Biochemist: The target is the chaperone NapD from Comamonadaceae: MADELHIASLVVHVLPQALDPVGQALTTMGPVQVHGTHPDGKLVVTLEGPSADFILDQVAHIRLIDGVLNVSLVYQHAEPRQLLNEGVSHD

The starting nanobody, numbered sequentially like the target, is: QLQLVESGGGLVQAGGSLRLSCTASGSVRVAGWFRQGPGKEREFVASISRSGGTTYYVDSVKGRFTISRDNAKNTLYLQMNSLKSEDTAVYYCAAVSLRGNELSLHWGKGTRVTVSS

Computed backbone of the complex, before any changes:
Amino acid sequence: MADELHIASLVVHVLPQALDPVGQALTTMGPVQVHGTHPDGKLVVTLEGPSADFILDQVAHIRLIDGVLNVSLVYQHAEPRQLLNEGVSHD
Amino acid sequence: QLQLVESGGGLVQAGGSLRLSCTASGSVRVAGWFRQGPGKEREFVASISRSGGTTYYVDSVKGRFTISRDNAKNTLYLQMNSLKSEDTAVYYCAAVSLRGNELSLHWGKGTRVTVSS
Repeated sequence: MADELHIASLVVHVLPQALDPVGQALTTMGPVQVHGTHPDGKLVVTLEGPSADFILDQVAHIRLIDGVLNVSLVYQHAEPRQLLNEGVSHD
Repeated sequence: QLQLVESGGGLVQAGGSLRLSCTASGSVRVAGWFRQGPGKEREFVASISRSGGTTYYVDSVKGRFTISRDNAKNTLYLQMNSLKSEDTAVYYCAAVSLRGNELSLHWGKGTRVTVSS
């Protein structure tokens, strides 16, 4: 339902030479943000969406991108949308 | 082990159509198709979310290929229309399953598509 905002943080592990093309592919996906990269092939990524199932499907789509070796879900939280002006919970 | 079995490949004239199928032995989340042409690396073709509401396609097949799925049959489809010689490849089914909290990537053995001029 549209009454919640689900937020997930991921570490996307890639071949080092795939860092740039994977980073570009991620920026074309819906509410996906790349927050940082490491030269050895790690990208820190956040996703947001209306449900946990939506987040899992987005993670699964990322897993299919050429050059992606693994996707680690580091953090996930859900928050009522009427409380979003109070900020995102950091647990 | 989750198994993926492709079918529907074959020889077809340019401009023709084929429908590929992939049946999974169990439930999967995102599923898709990849292909490997002669002398080329395997490339992404299309993917579809578990619900079918989100799809992605490589630019070279947009408007010609349609991915779909029937979750009651654990089956994924790729309808390929307006085929070109450059579509000649082995087509692989791929799927992501959830086991506990882990997402696992699985591959089929492939089905050969040859498009003749």

Structural biologist: All the structures and binding outcomes we discuss are computed predictions, and none comes from a measurement.

Biochemist: The first step is G52R. What does that mutation do?

Structural biologist: Binder Gly52 has no consistent contact with the target. Predicted binding is unchanged, so the starting design remains the reference, the best so far, on which each step is built. The arginine reaches target Phe54, while binder Ser51 hydrogen-bonds to target Asp57 and binder Val96 meets target Arg63, all without evident benefit.

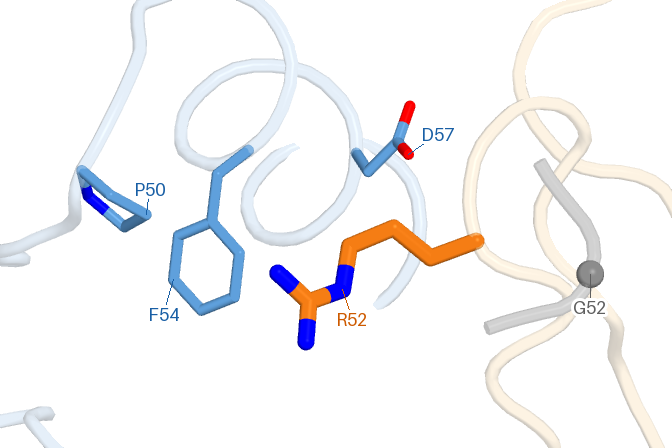
G52R near target Pro50, Phe54 and Asp57, with the old residue gray, the new one orange and target residues blue. Each close-up shows one of several predicted models, with close polar atoms joined by dashes; only those that persist from model to model count as bonds in the text.

Biochemist: What about S47H?

Structural biologist: Binder Ser47 hydrogen-bonds to target His61. The mutation is predicted to be damaging, and serine stays. The variant cannot be placed reliably on the target, so I can only suggest that a ring is too bulky here.

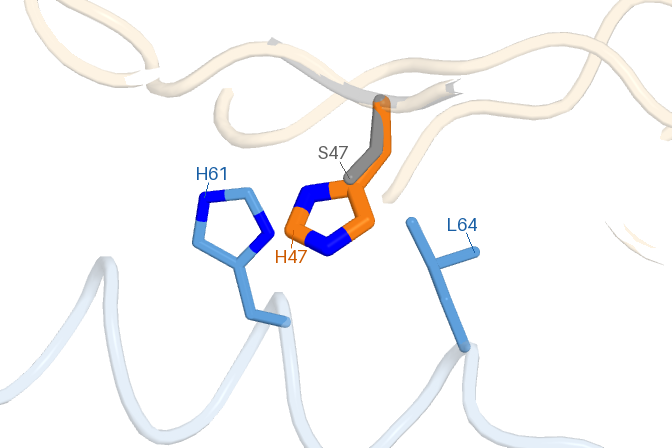
S47H laid onto the reference pose, beside target His61 and Leu64.

Biochemist: And S47Q?

Structural biologist: This replaces the same partner of target His61. Predicted affinity is lower, so glutamine is dropped. The pose is again uncertain. Both replacements can form hydrogen bonds, which suggests that serine's short reach is what matters.

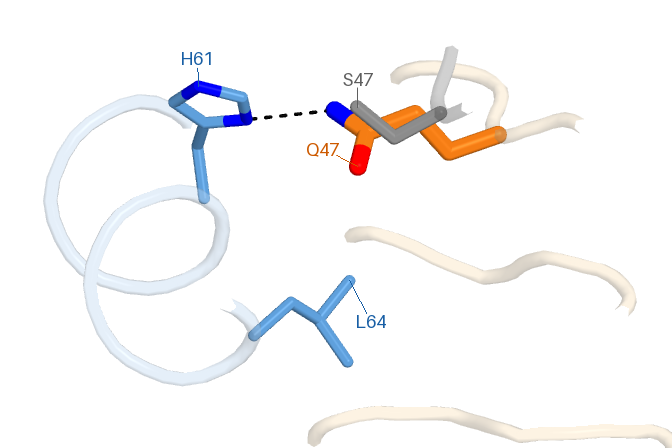
S47Q with target His61 and Leu64.

Biochemist: How does L103K fare?

Structural biologist: Binder Leu103 rests against target Val59. Predicted binding is greatly reduced, and the reference stands. No dependable pose emerges, but putting a charge against a hydrophobic surface is probably costly.

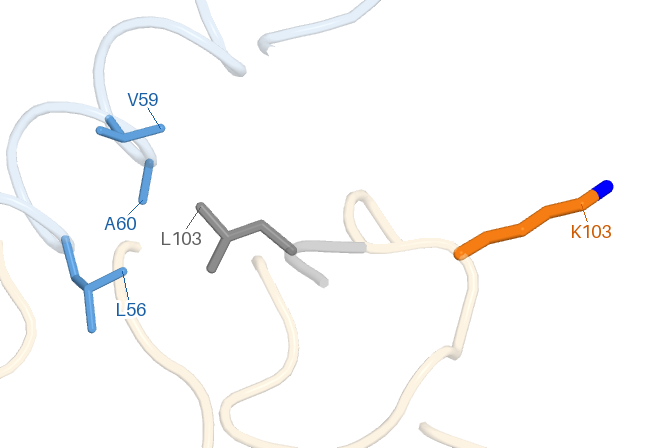
L103K laid onto the reference pose, near target Leu56, Val59 and Ala60.

Biochemist: What happens with Y56M?

Structural biologist: Binder Tyr56 lies against target His61. Methionine is predicted to be tolerated, though it is not adopted. It keeps that contact, so the packing may not need a ring. Elsewhere, binder Asn101 gains a backbone hydrogen bond with target Leu73, and binder Leu103 reaches target Arg63.

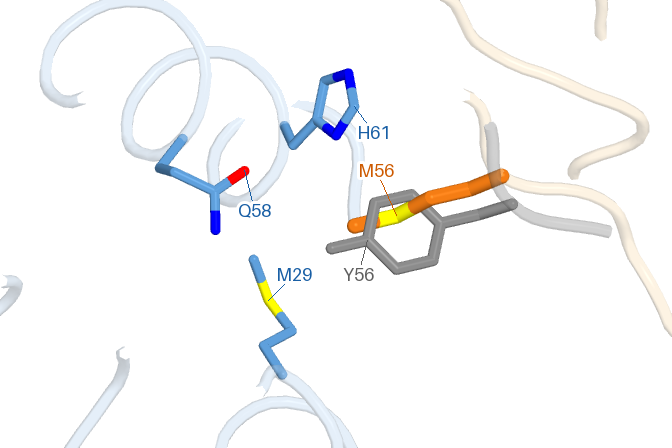
Y56M with target Met29, Gln58 and His61.

Biochemist: And R50W?

Structural biologist: Binder Arg50 only grazes target Asp53 and Asp57. The variant is predicted to bind better and becomes the reference. Trp50 has no persistent target contact, although binder Tyr56 gains a hydrogen bond to target Gln58. The benefit may be indirect, since the tryptophan's own contacts do not explain it.

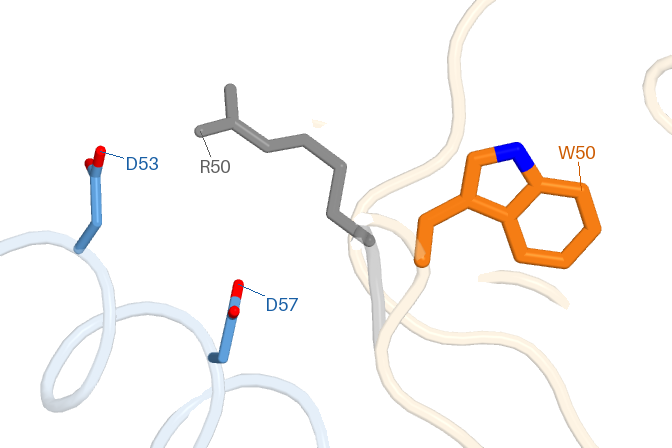
R50W with target Asp53 and Asp57.

Biochemist: What does V30I do?

Structural biologist: Binder Val30 sits on a target helix, touching Asp57, Ala60 and His61. The modelled interface deteriorates, so valine is retained. Isoleucine keeps target Ala60 and His61 but trades Asp57 for Leu64. Its extra carbon may disturb a close fit.

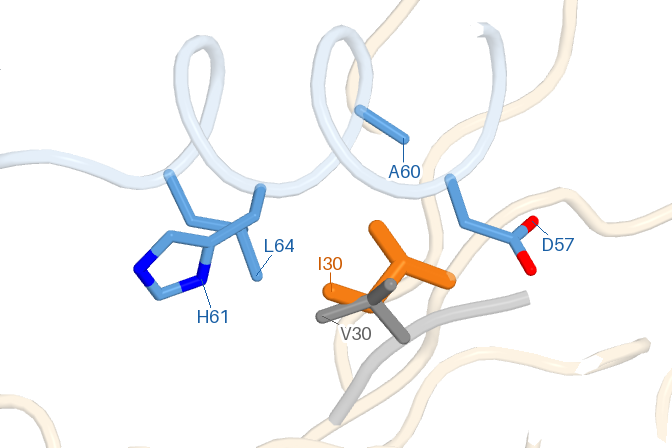
V30I with target Asp57, Ala60, His61 and Leu64.

Biochemist: What about L103V?

Structural biologist: Binder Leu103 now touches target Val59 and Ala60. The mutation is predicted to be advantageous and is carried forward. Valine contacts target Arg63 and Val71 instead. Taken with the lysine result, this suggests a site suited to a compact, nonpolar side chain.

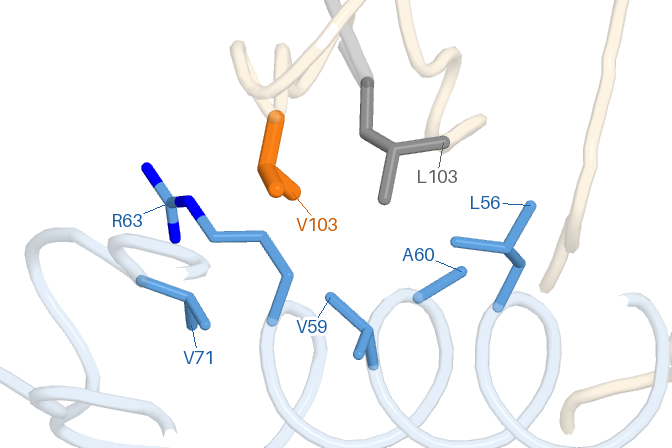
L103V with target Leu56, Val59, Ala60, Arg63 and Val71.

Biochemist: How about N101Y?

Structural biologist: Binder Asn101 just brushes target Leu73. Predicted affinity is about the same, so asparagine stays. Tyrosine does settle against that leucine, but the contact apparently adds little.

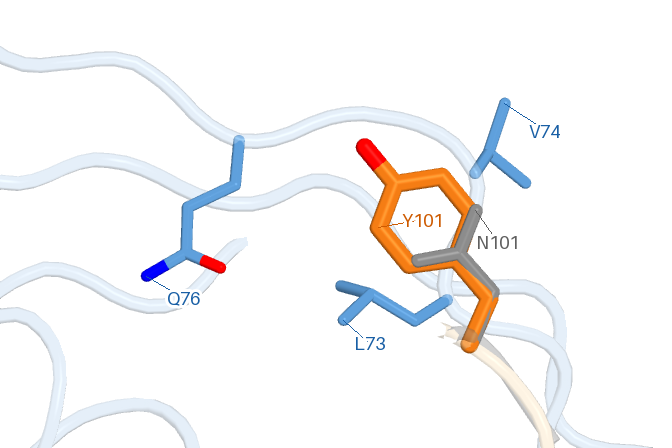
N101Y with target Leu73, Val74 and Gln76.

Biochemist: And V96L?

Structural biologist: Binder Val96 nestles among target Ala60, Arg63 and Leu64. The variant is predicted to bind far worse and is discarded. Leucine touches the same residues, but binder Leu105 loses its contact with target Arg63. The longer side chain probably crowds the site and displaces its neighbour.

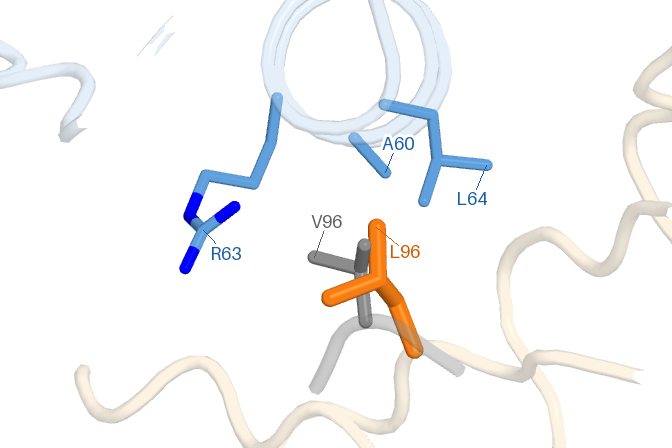
V96L with target Ala60, Arg63 and Leu64.

Biochemist: What comes of R29G?

Structural biologist: Binder Arg29 forms salt bridges with target Asp53 and Asp57 and lies along target Leu56, Asp57 and Ala60. Predicted affinity is much lower, so arginine remains. Glycine holds no stable contact, binder Val96 loses target Arg63, and binder Leu98 loses target Leu56. New backbone hydrogen bonds join binder Asn101 to target Leu73 and binder Val103 to target Val71, but they seem unable to replace the charge pairing and packing.

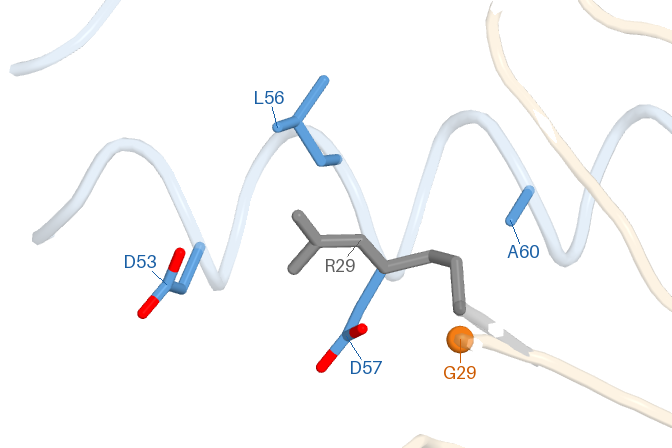
R29G with target Asp53, Leu56, Asp57 and Ala60.

Biochemist: What about S49A?

Structural biologist: Binder Ser49 touches target Asp57. Predicted binding is improved, and alanine joins the reference. It keeps that contact, while binder Thr54 gains a backbone hydrogen bond to target His61. Removing the hydroxyl may let this region sit closer to the helix.

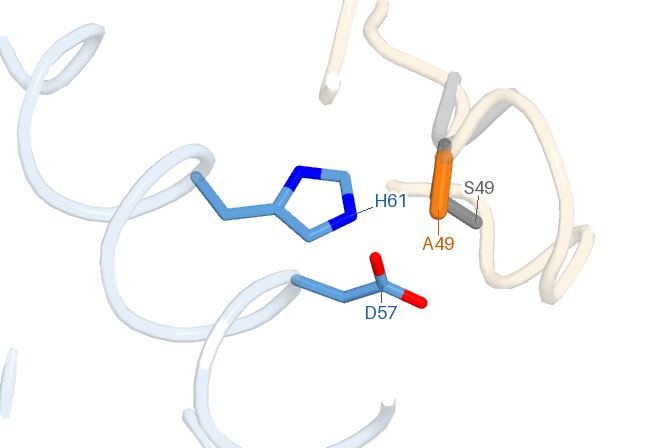
S49A with target Asp57 and His61.

Biochemist: How does N101F compare?

Structural biologist: Binder Asn101 still has only a glancing contact with target Leu73. Phenylalanine is predicted to be tolerated, leaving the reference as it is. Like tyrosine, it leans on that leucine with no apparent gain.

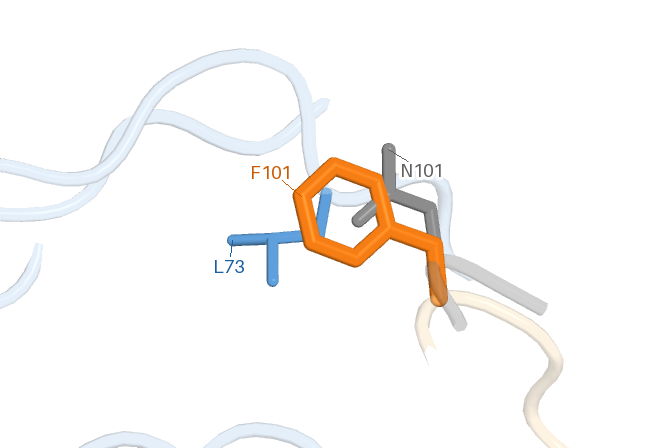
N101F with target Leu73.

Biochemist: And N101L?

Structural biologist: Starting from the same faint contact with target Leu73, predicted binding is unchanged, and asparagine is kept. The new leucine finds no lasting partner, so this position appears to contribute little whether it touches the target or not.

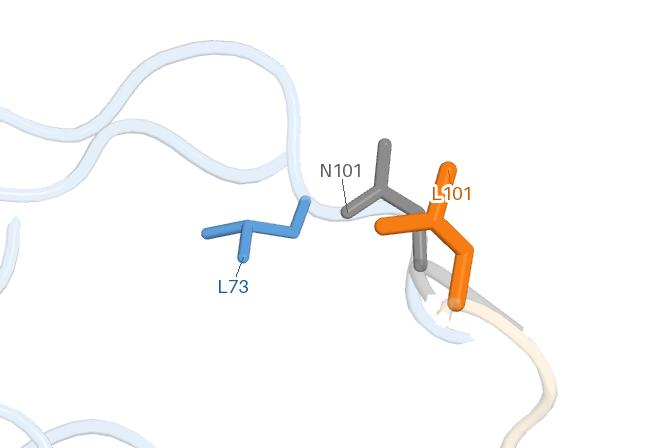
N101L with target Leu73.

Biochemist: What does A49T do?

Structural biologist: Binder Ala49 sits against target Asp57. The modelled interface deteriorates sharply, and alanine stays. Threonine still touches the aspartate, but the backbone hydrogen bond from binder Thr54 to target His61 disappears. A side chain that branches so near the backbone may wedge the surfaces apart.

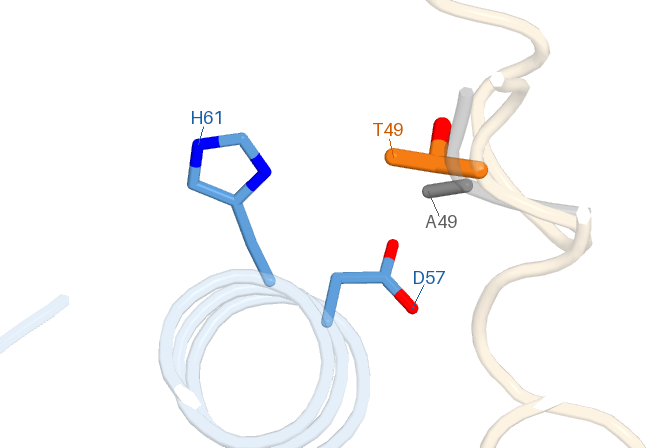
A49T with target Asp57 and His61.

Biochemist: How about T54I?

Structural biologist: Binder Thr54 makes that backbone hydrogen bond to target His61. The variant is predicted to bind about equally well and is not taken up. Isoleucine preserves the bond and adds contact with target Phe54. Presumably the backbone matters more here than the side chain.

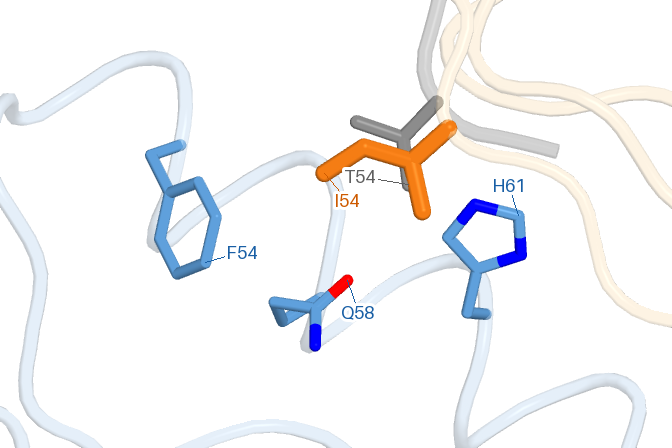
T54I with target Phe54, Gln58 and His61.

Biochemist: And T54S?

Structural biologist: The starting contact is again the backbone bond to target His61. Predicted affinity is similar, so threonine remains. Serine keeps the bond and also hydrogen-bonds to the histidine through its side chain, which seems to matter little.

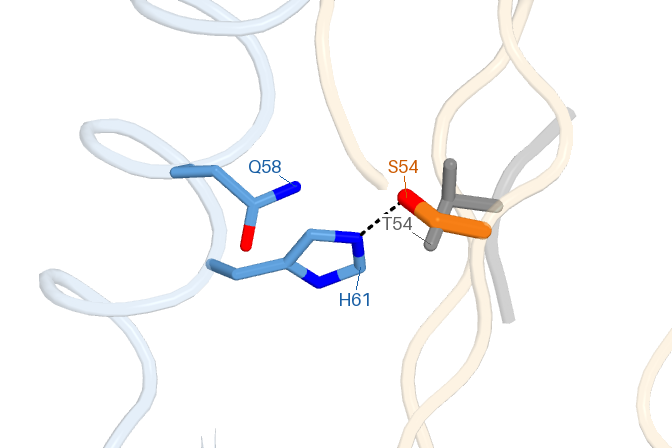
T54S with target Gln58 and His61.

Biochemist: What happens with L98I?

Structural biologist: Binder Leu98 contacts target Leu56. Predicted affinity is higher, making this the new reference. Isoleucine touches both target Leu56 and Val59. It is the same size as leucine, so its different branching probably fits this hydrophobic patch better.

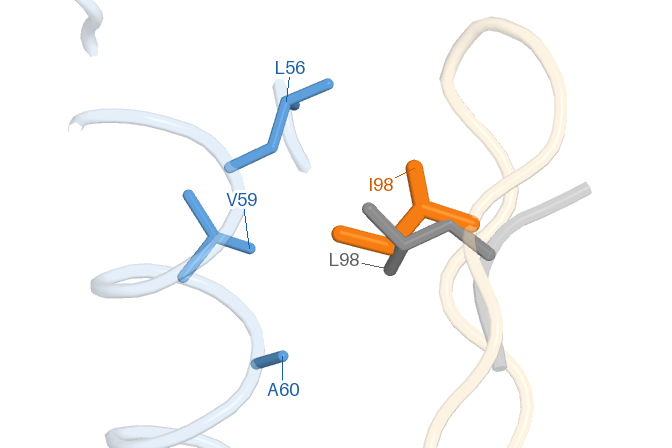
L98I with target Leu56, Val59 and Ala60.

Biochemist: And A49Q?

Structural biologist: Binder Ala49 rests on target Asp57. Glutamine is predicted to be damaging and is set aside. It keeps that contact, but binder Val30 loses target Asp57 and His61, and binder Ser47 loses its hydrogen bond to that histidine. Crowding is again plausible, and glutamine's flexibility may explain why it costs less than threonine.

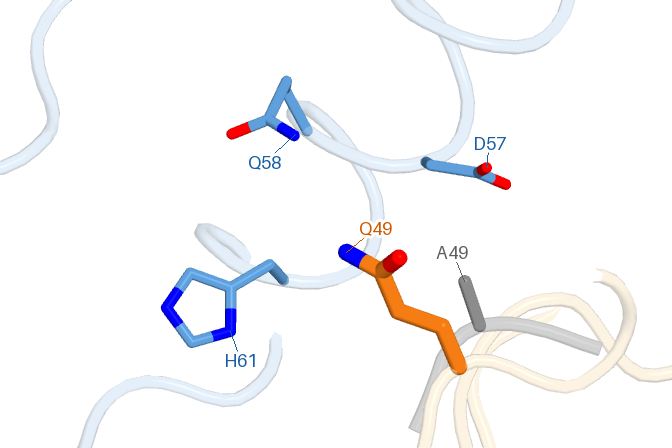
A49Q with target Asp57, Gln58 and His61.

Biochemist: Which design comes out best overall?

Structural biologist: The one carrying S49A+R50W+L98I+L103V. It is predicted to bind far better than the starting nanobody, and its interface is modelled with confidence.

Its sequence is: QLQLVESGGGLVQAGGSLRLSCTASGSVRVAGWFRQGPGKEREFVASIAWSGGTTYYVDSVKGRFTISRDNAKNTLYLQMNSLKSEDTAVYYCAAVSIRGNEVSLHWGKGTRVTVSS

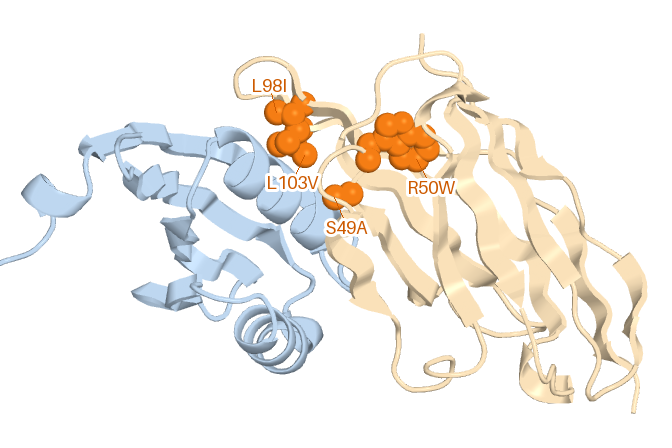
The whole final complex, with the target pale blue, the binder pale orange and the side chains of S49A+R50W+L98I+L103V as orange spheres.

Biochemist: So what does this target want from a binder?

Structural biologist: The predictions favor a close fit along the target's helical surface from Asp53 to Leu64. At its acidic end, they favor a long, positive side chain, binder Arg29, paired with target Asp53 and Asp57.

Compact, branched hydrophobic residues supply much of the packing. Binder Val30 covers target Asp57, Ala60 and His61, and binder Val96 covers target Ala60, Arg63 and Leu64. Binder Ile98 meets target Leu56 and Val59, while binder Val103 meets target Arg63. Binder Phe34 and Phe44 also touch target Leu64, and binder Leu105 touches target Arg63, though no step tests those three.

Around target Asp57 and His61, the predictions favor small binder residues: Ser47 for its hydrogen bond, and Ala49, which seems to let the backbone of Thr54 reach the histidine. They also prefer tryptophan to arginine at binder position 50, for unclear reasons. Binder positions 52, 54, 56 and 101 accept the replacements tried, and extra contacts there bring no predicted gain.

The predictions argue against removing binder Arg29, putting lysine at position 103, or enlarging the side chains at positions 30, 47, 49 and 96. At 30 and 96, even one added carbon reduces predicted binding.